# Nanobody variants against a DUF2384 domain-containing protein

Target, a DUF2384 domain-containing protein from Bacillota: MNNEELKHKIHSMASSTLTEEIYISPVGLLMKIGVLSAKDYEDWRCGRVPYLEKVCKANLRKLSFIMKELRAYALENQLKPSWTAYNRWGVKGKKIPLRFSKSGDALIEKAYATHYVANTANNVR

Starting nanobody, numbered sequentially: QLQLVESGGGLVQAGGSMRLSCAASRNTDNYQMGWHRQAPGKQRELVAKIYDDITLYADSVKGRFTISRDNTKNTVYLQMNSLKVEDTAVYYCAANDGDGYITYWGQGTQVTVSS

Predicted complex (target, then binder):
């Protein structure tokens, strides 16, 4: 899939998601476009893999492009960025943050954990 | 694997109040949490939804019902005031994993409003 086809798919999948959901997320988009399988998502949420990008079916350059296009879509559609915590499932007593990127860079980690929230007046119902 | 348990349902007179609770078996920090209801012979309908500090309500319950959450207890509440006979339904807690595109449902709790 070339970058122009991927851009179109990203915008289409983001638009489709917001017809039924309050937000679109990087992780949800990666699943919707087939870069992240449901099994690998669960393994990551349960802490069985060290970081999300390790189980994504795309190289780091393509993942960066996907993230950039999602941010562009969010800006074009006036979505509100909202950071949220991603913690390991199945741990009692304390919250253990999940890691997204190979580098662990704080800006990349924040970007992956940013949800893009629709204007609530138009999206529920 | 995510378990949702509703409580607080029962019989109440019209005009009365009732509070439903939904306890989750693990953290739901980045989930959309909500309440749906199903009256006899009708389809299940959204009542209220909460994500972070954003709340959304069905028109039929606006001003009467309030959804809230306590993240320290993994619990979502529905405060129902000024209850009407037409609010009679089984109320279901729902947790929507917007990343995994999965909705988890509770078993439901009956709310019966008598005149």
């Amino acid at each position: 899939m070339n970058n122009e086809e991927l851009k179109h798919k990203i915008h289409s999948m983001a638009s489709s998601t917001l017809t039924e959901e309050i937000y679109i997320s990087p992780v949800g988009l990666l699943m919707k476009i087939g870069v992240l399988s449901a099994k690998d998502y669960e393994d990551w949420r349960c802490g069985r893999v060290p970081y999300l990008e390790k189980v994504c079916k795309a190289n780091l350059r393509k993942l960066s492009f996907i993230m950039k296009e999602l941010r562009a879509y969010a800006l074009e559609n006036q979505l509100k960025p909202s950071w949220t915590a991603y913690n390991r499932w199945g741990v009692k007593g304390k919250k253990i943050p999940l890691r997204f990127s190979k580098s662990g860079d704080a800006l990349i980690e924040k970007a992956y954990a940013t949800h893009y929230v629709a204007n609530t007046a138009n999206n529920v119902r | 694997q995510l378990q949702l348990v509703e409580s607080g349902g029962g019989l109440v007179q019209a005009g009365g109040s009732m509070r439903l609770s939904c306890a989750a078996s693990r953290n739901t920090d980045n989930y959309q949490m909500g309440w749906h209801r199903q009256a006899p012979g009708k389809q299940r309908e959204l009542v209220a939804k909460i994500y972070d500090d954003i709340t959304l309500y069905a028109d039929s319950v606006k001003g009467r019902f309030t959804i809230s959450r306590d993240n320290t207890k993994n619990t979502v509440y529905l405060q129902m005031n000024s209850l009407k006979v037409e609010d009679t339904a089984v109320y279901y807690c729902a947790a929507n994993d917007g990343d995994g595109y999965i909705t988890y449902w509770g078993q439901g709790t009956q709310v019966t409003v008598s005149s």

All structures and binding outcomes here were predicted computationally, and none was measured in an assay.

## Variant 1: D97P

D97P replaced CDR3 Asp97, which lay against target Tyr41 and hydrogen-bonded to it. This variant was predicted to bind more weakly than the starting design, which remained the parent. It could not be placed reliably on the target. Proline lacks the carboxylate and may also have distorted the loop.

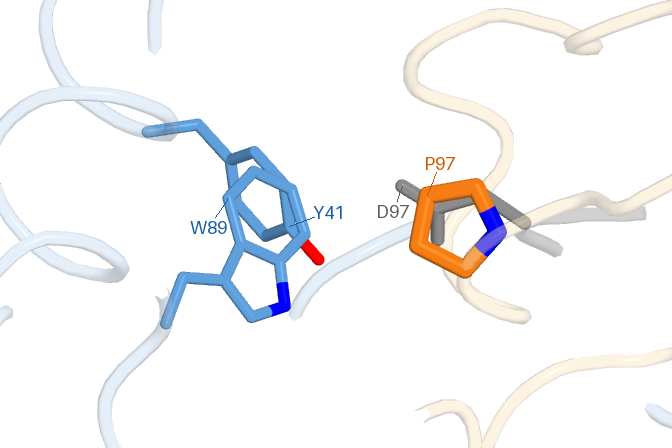
D97P beside target Tyr41 and Trp89, with the old side chain gray, the new one orange and target residues blue. These views use one predicted model apiece and draw its polar contacts as dashes; only those that persist from model to model count as bonds in the text.

## Variant 2: G98L

G98L added a side chain to CDR3 Gly98, whose backbone hydrogen-bonded to target Tyr23. The mutation greatly helped predicted binding and was carried forward.

Leu98 kept that bond and settled against target Thr84, Tyr86 and His115, probably filling space glycine had left empty. The binder shifted, losing contacts from CDR1 Arg26, Asp29 and Asn30, while its Lys49 gained bonds to target Glu21 and the Glu20 backbone.

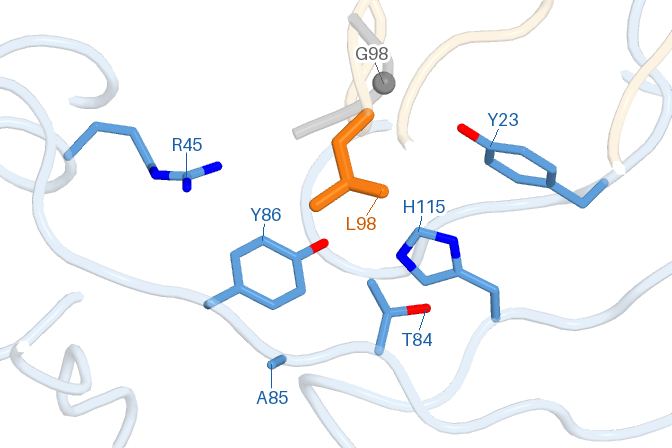
G98L near target Tyr23, Thr84, Tyr86 and His115, with the old binder laid onto the new pose.

## Variant 3: D97R

D97R reversed the charge of binder Asp97, which now only grazed target Tyr23, Tyr41 and Trp89. Predicted affinity fell sharply, and the parent was retained. No dependable pose emerged, though a long cation may have been unwelcome near target Arg45.

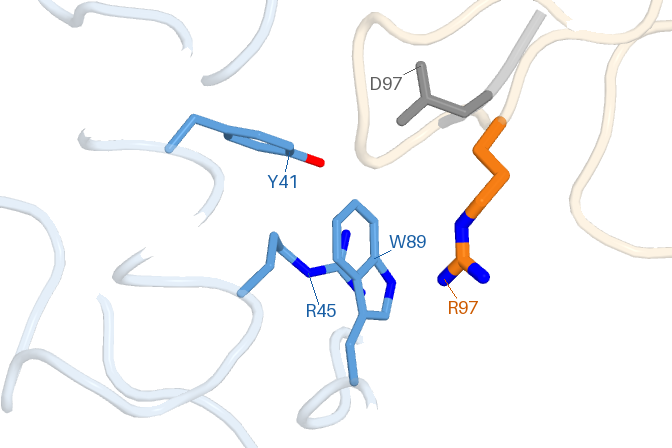
D97R laid onto the parent's pose, near target Tyr41, Arg45 and Trp89.

## Variant 4: I54N

CDR2 Ile54 rested on target Ile22. Introducing I54N increased computed affinity, making this variant the parent. Asn54 touched target Val117 as well as Ile22, and binder Lys49 also reached Ile22. The added packing may explain the gain, since no new hydrogen bond appeared.

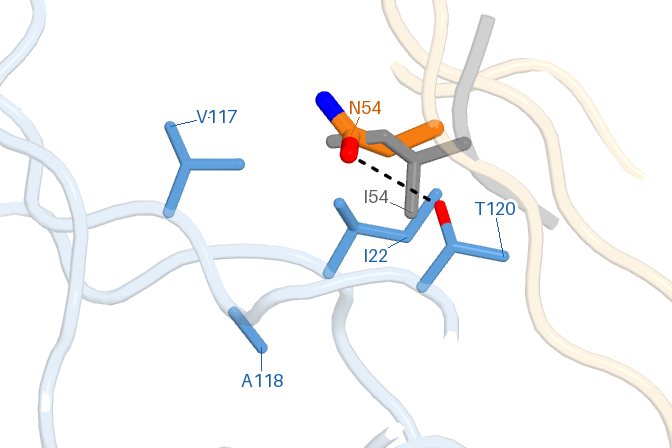
I54N with target Ile22, Val117, Ala118 and Thr120.

## Variant 5: Y51L

Y51L removed the ring of CDR2 Tyr51, which lay across target Ile22 and Tyr23. The mutation was expected to lower affinity and was not kept. Leu51 touched only Tyr23, and binder Leu56 lost target Val124. Leucine apparently covered this patch less well.

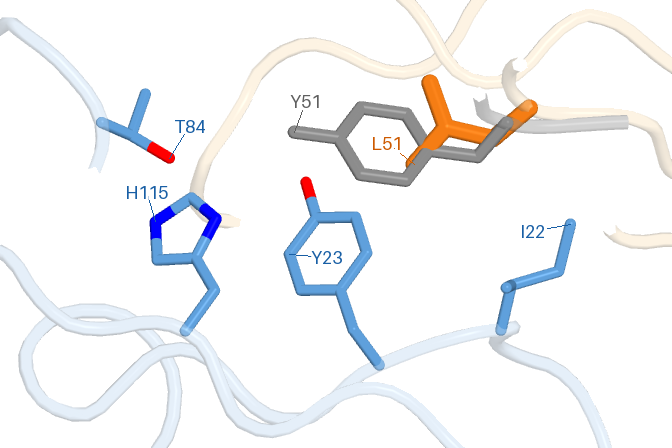
Y51L with target Ile22, Tyr23, Thr84 and His115.

## Variant 6: Y51V

Y51V put a smaller, branched residue in place of the same tyrosine over target Ile22 and Tyr23. The result was a decline in modelled binding, so the parent stood. Val51 touched both residues, but binder Gln32 lost its bond to the Ile22 backbone, and binder Leu56 traded target Asn123 and Val124 for Ile22. The ring may have helped position its neighbors.

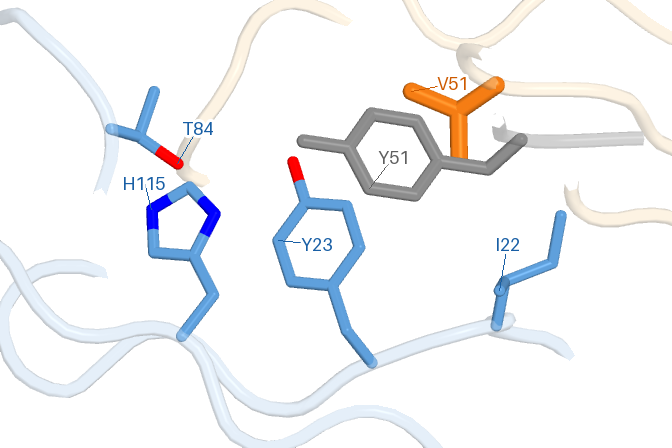
Y51V with target Ile22, Tyr23, Thr84 and His115.

## Variant 7: L56S

L56S shortened CDR2 Leu56, which contacted target Glu20, Asn123 and Val124. This variant was predicted to bind far more weakly than the parent and was dropped. Ser56 only brushed target Ile22 and Val124, and binder Gln32 and Lys49 lost contacts with Ile22. New hydrogen bonds from binder Tyr51 to target Thr84 and His115 apparently could not offset the missing nonpolar bulk.

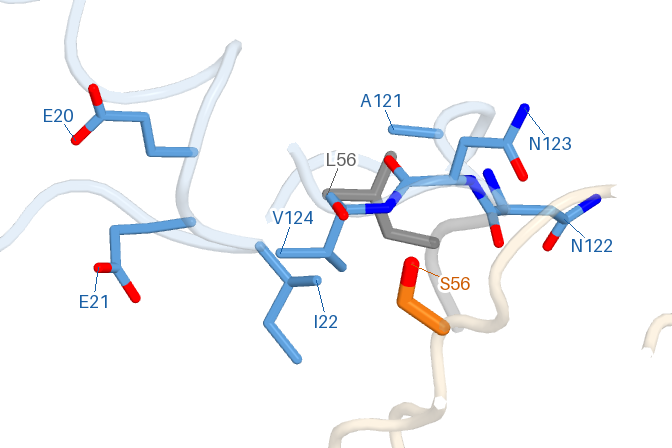
L56S among target Glu20, Ile22, Asn123 and Val124.

## Variant 8: Q32E

Q32E placed a charge on CDR1 Gln32, which hydrogen-bonded to target Glu21 and the Ile22 backbone and leaned on Tyr23. It severely hindered predicted binding and was discarded. Glu32 still touched Tyr23 but made neither bond. An acid in place of a hydrogen-bond donor probably repelled nearby Glu21.

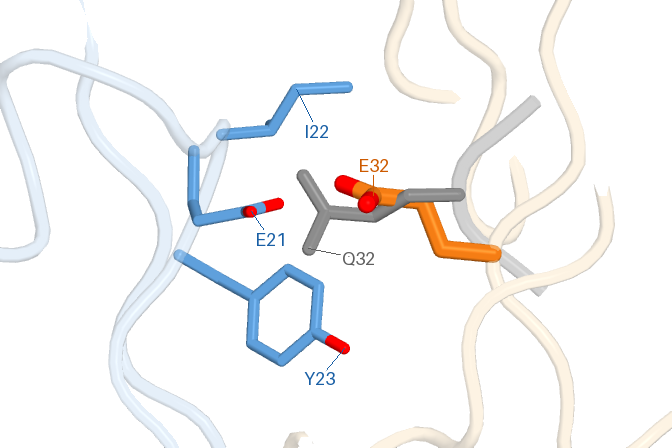
Q32E facing target Glu21, Ile22 and Tyr23.

## Variant 9: Q32D

Q32D substituted a shorter acid for the same glutamine, the partner of target Glu21, Ile22 and Tyr23. Computed affinity fell steeply, and Gln32 stayed. Asp32 gained a hydrogen bond to Tyr23 but also sat close to Glu21, suggesting that charge mattered more than length.

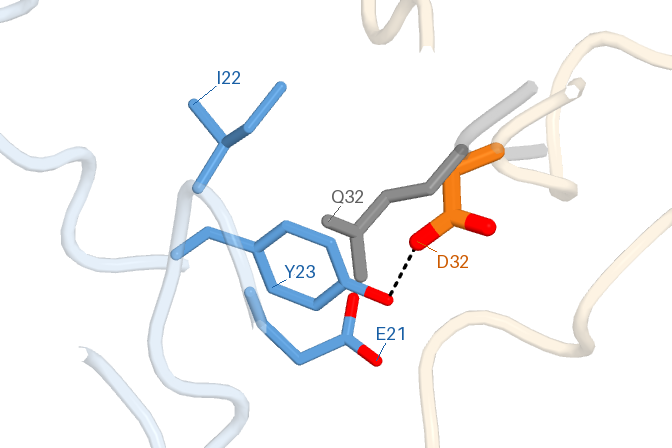
Q32D facing target Glu21, Ile22 and Tyr23.

## Variant 10: L98Y

Binder Leu98 nestled against target Thr84, Tyr86 and His115. Introducing L98Y greatly decreased predicted affinity, leaving the parent in place. Tyr98 kept the backbone bond to target Tyr23 but lost Tyr86, while binder Gln32 and Lys49 lost contacts with target Ile22. The rigid ring was probably too bulky to seat well.

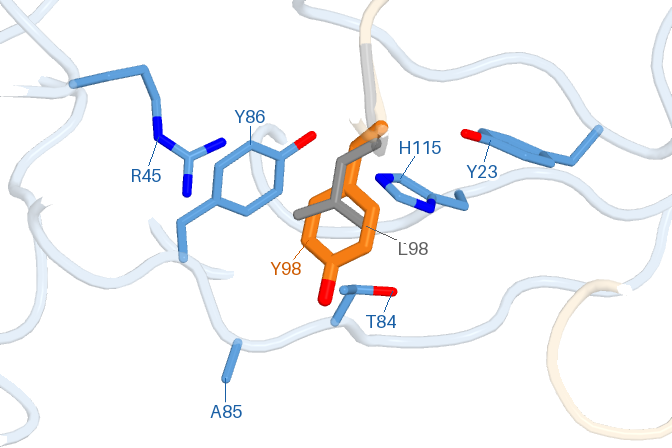
L98Y among target Tyr23, Thr84, Tyr86 and His115.

## Variant 11: N30R

N30R lengthened CDR1 Asn30, which scarcely reached target Thr84. The mutation was expected to leave affinity about the same and was not adopted. Arg30 merely skimmed target Thr84 and Ala85, and binder Leu56 lost target Val124. Position 30 seemed peripheral in this pose.

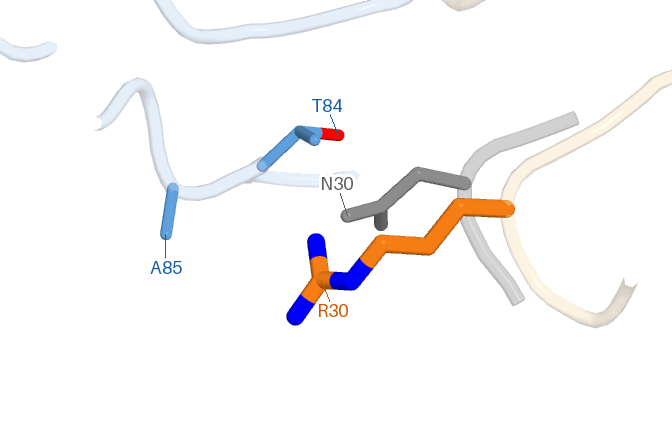
N30R beside target Thr84 and Ala85.

## Variant 12: Q32N/K49R/D99M

Q32N/K49R/D99M altered all three CDRs. Binder Gln32 bonded to target Glu21 and Ile22, and binder Lys49 contacted Glu20 through Ile22. Binder Asp99 hydrogen-bonded to target Ser25, Tyr41 and Tyr86 and formed a salt bridge with Arg45.

The result was a large decline in predicted binding, and none was kept. No trustworthy pose emerged. Losing the Asp99 network was a plausible cause, but that mutation was not tested alone.

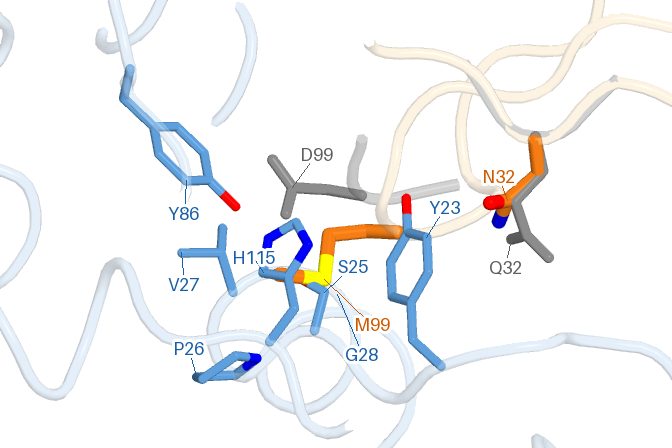
D99M and Q32N laid onto the parent's pose, near target Tyr23, Ser25, Val27 and Tyr86.

## Variant 13: Y51N/L56V/D99E

Y51N/L56V/D99E changed binder Tyr51, on target Ile22 and Tyr23; binder Leu56, on target Glu20, Asn123 and Val124; and Asp99, at the center of that polar network. This variant was predicted to bind far more weakly than the parent and was set aside. Its placement was uncertain. Keeping the charge at position 99 did not rescue the combination, though reduced CDR2 packing could equally have been responsible.

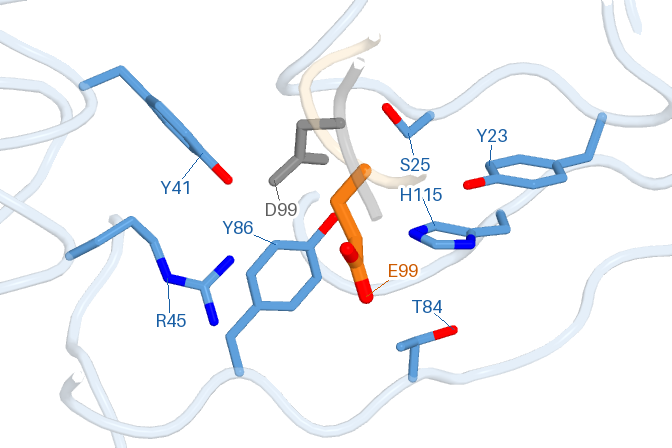
D99E near target Ser25, Tyr41, Arg45 and Tyr86.

## Variant 14: D29V/N54Y/L98M

D29V/N54Y/L98M replaced CDR1 Asp29, which had no persistent contact; CDR2 Asn54, on target Ile22 and Val117; and CDR3 Leu98, on target Thr84, Tyr86 and His115. Together they helped predicted binding, and all three entered the parent.

Val29 made no lasting contact, and Met98 reproduced leucine's. Tyr54 added packing against target Ala121 and Asn123 and a hydrogen bond to Lys80. Binder Asp53 paired backbones with target Val124, while binder Leu56 lost Asn123 and Val124. The wider reach of Tyr54 may have contributed, but no variant isolated it.

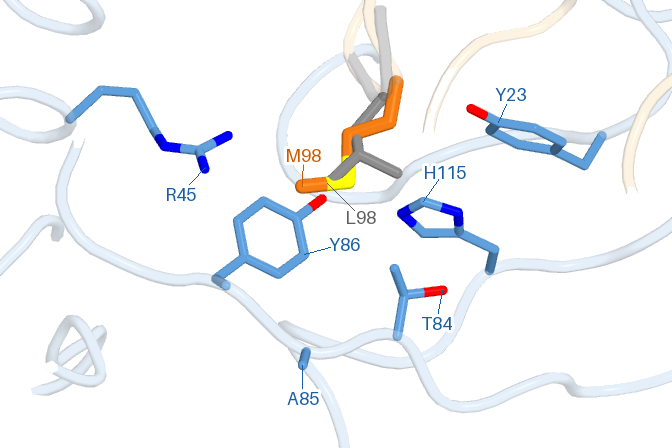
L98M among target Tyr23, Thr84, Tyr86 and His115.

## Variant 15: K49Y/I50L/Y54D

K49Y/I50L/Y54D reworked CDR2, where Lys49 contacted target Glu20 and Ile22, Ile50 grazed Ile22, and Tyr54 spanned the target patch around Val117. With these in the binder, modelled affinity fell sharply, so the parent stood.

Tyr49 hydrogen-bonded to target Glu21, but Leu50 and Asp54 held no stable contacts. The pose moved, and binder Gln32 lost both hydrogen bonds. Lost packing and this displacement probably both contributed.

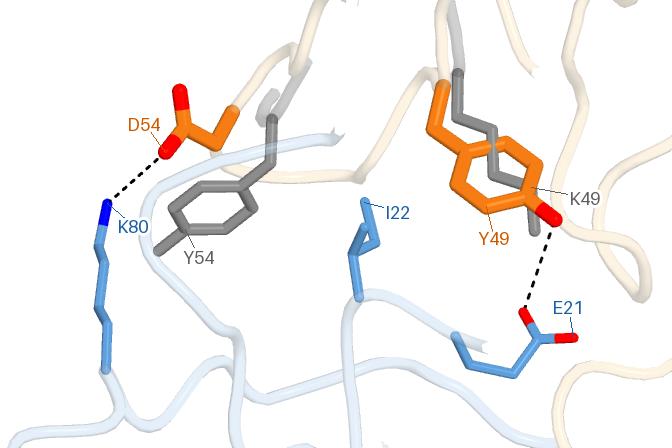
Y54D and K49Y near target Glu21, Ile22 and Lys80, with the old binder laid onto the new pose.

## Variant 16: Y51L

In the current parent, binder Tyr51 still covered target Ile22 and Tyr23. Introducing Y51L here greatly decreased predicted affinity, and tyrosine was retained. Leu51 again lost Ile22, but the contacts did not explain why the penalty was larger than before.

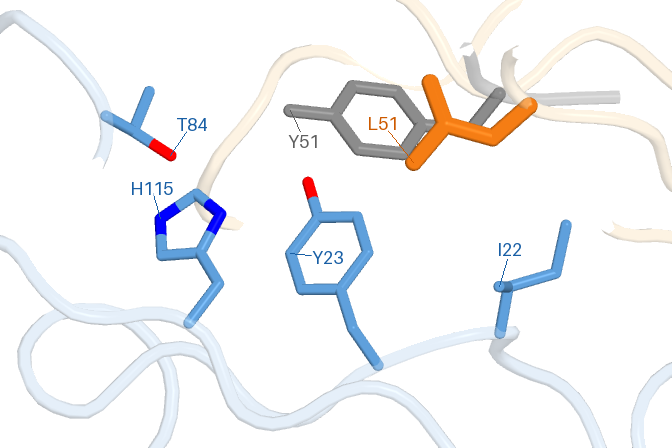
Y51L beside target Ile22, Tyr23, Thr84 and His115.

## Variant 17: D53S/N96H/M98L

D53S/N96H/M98L changed CDR2 Asp53, which bonded to the target Val124 backbone and formed a salt bridge with Arg125; CDR3 Asn96, which had no regular partner; and CDR3 Met98, on target Thr84, Tyr86 and His115. The set was expected to lower affinity greatly and was dropped.

Ser53 kept the backbone bond and gained one to target Asn123 but lost Arg125. In a shifted pose, His96 brushed target Glu21, and Leu98 moved onto Glu21 and Tyr23. Leucine had fitted earlier, so the other mutations or the combination seemed likelier causes.

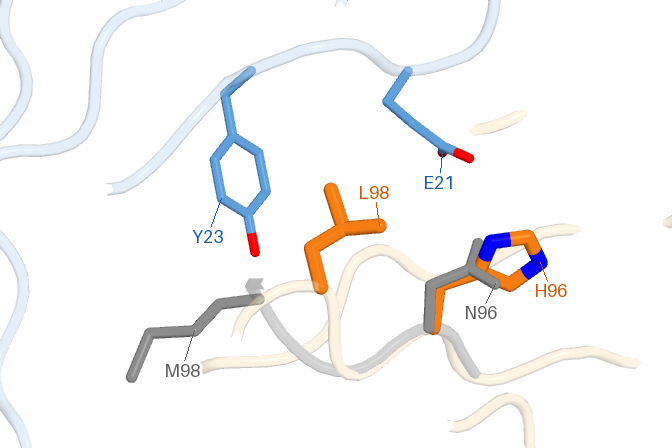
M98L and N96H near target Glu21 and Tyr23, with the old binder laid onto the new pose.

## Variant 18: Y101M

Y101M replaced CDR3 Tyr101, which lay against target Ala38, Tyr41, Glu42 and Trp89. What followed was a steep decline in computed binding, and the parent was kept. Met101 gained target Met31 but lost Glu42 and Trp89, although binder Ile102 picked up the latter. A flexible chain probably matched this surface less well than a broad ring.

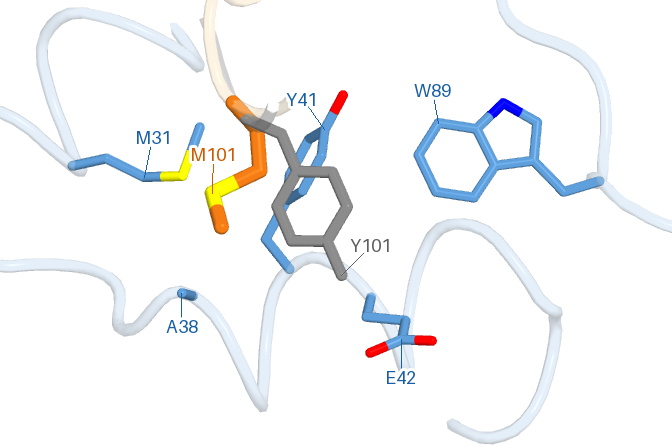
Y101M among target Met31, Ala38, Tyr41, Glu42 and Trp89.

## Final design: D29V/I54Y/G98M

Variant 14 was the best overall and was predicted to bind far better than the start, with a confidently modelled interface.

Final sequence: QLQLVESGGGLVQAGGSMRLSCAASRNTVNYQMGWHRQAPGKQRELVAKIYDDYTLYADSVKGRFTISRDNTKNTVYLQMNSLKVEDTAVYYCAANDMDGYITYWGQGTQVTVSS

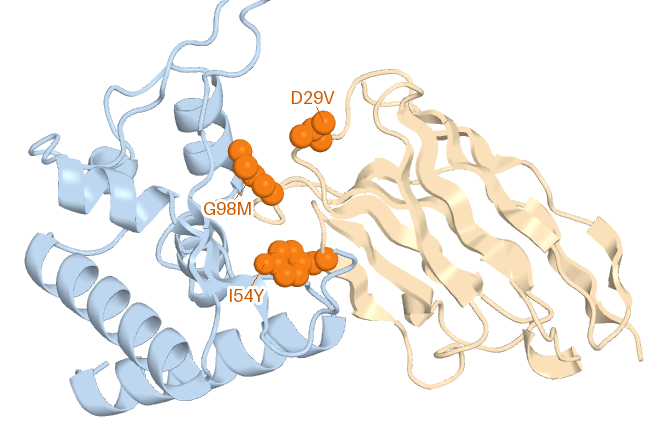
The final complex, with the target pale blue, the binder pale orange and side chains differing from the start as orange spheres.

## What the predictions favored

In CDR3, the predictions favored a nonaromatic hydrophobic residue at position 98, leucine or methionine, against target Thr84, Tyr86 and His115. Filling this site gave the only large gain. They also favored Asp97 by target Tyr41 and an aromatic Tyr101 reaching target Trp89. Binder Asp99 tied together target Ser25, Tyr41, Arg45 and Tyr86, although it was changed only in combinations.

Around target Glu20 to Tyr23, the preferred binder had a neutral hydrogen-bond donor at Gln32, a ring at Tyr51 and nonpolar bulk at Leu56. Binder Lys49 added contacts there, while Asp53, Tyr54 and Thr55 engaged the target's C-terminal end, partly through backbone pairing; their individual contributions remained unresolved.

The predictions disfavored acids at binder position 32, leucine or valine at 51, serine at 56, proline or arginine at 97, glycine or tyrosine at 98, and methionine at 101.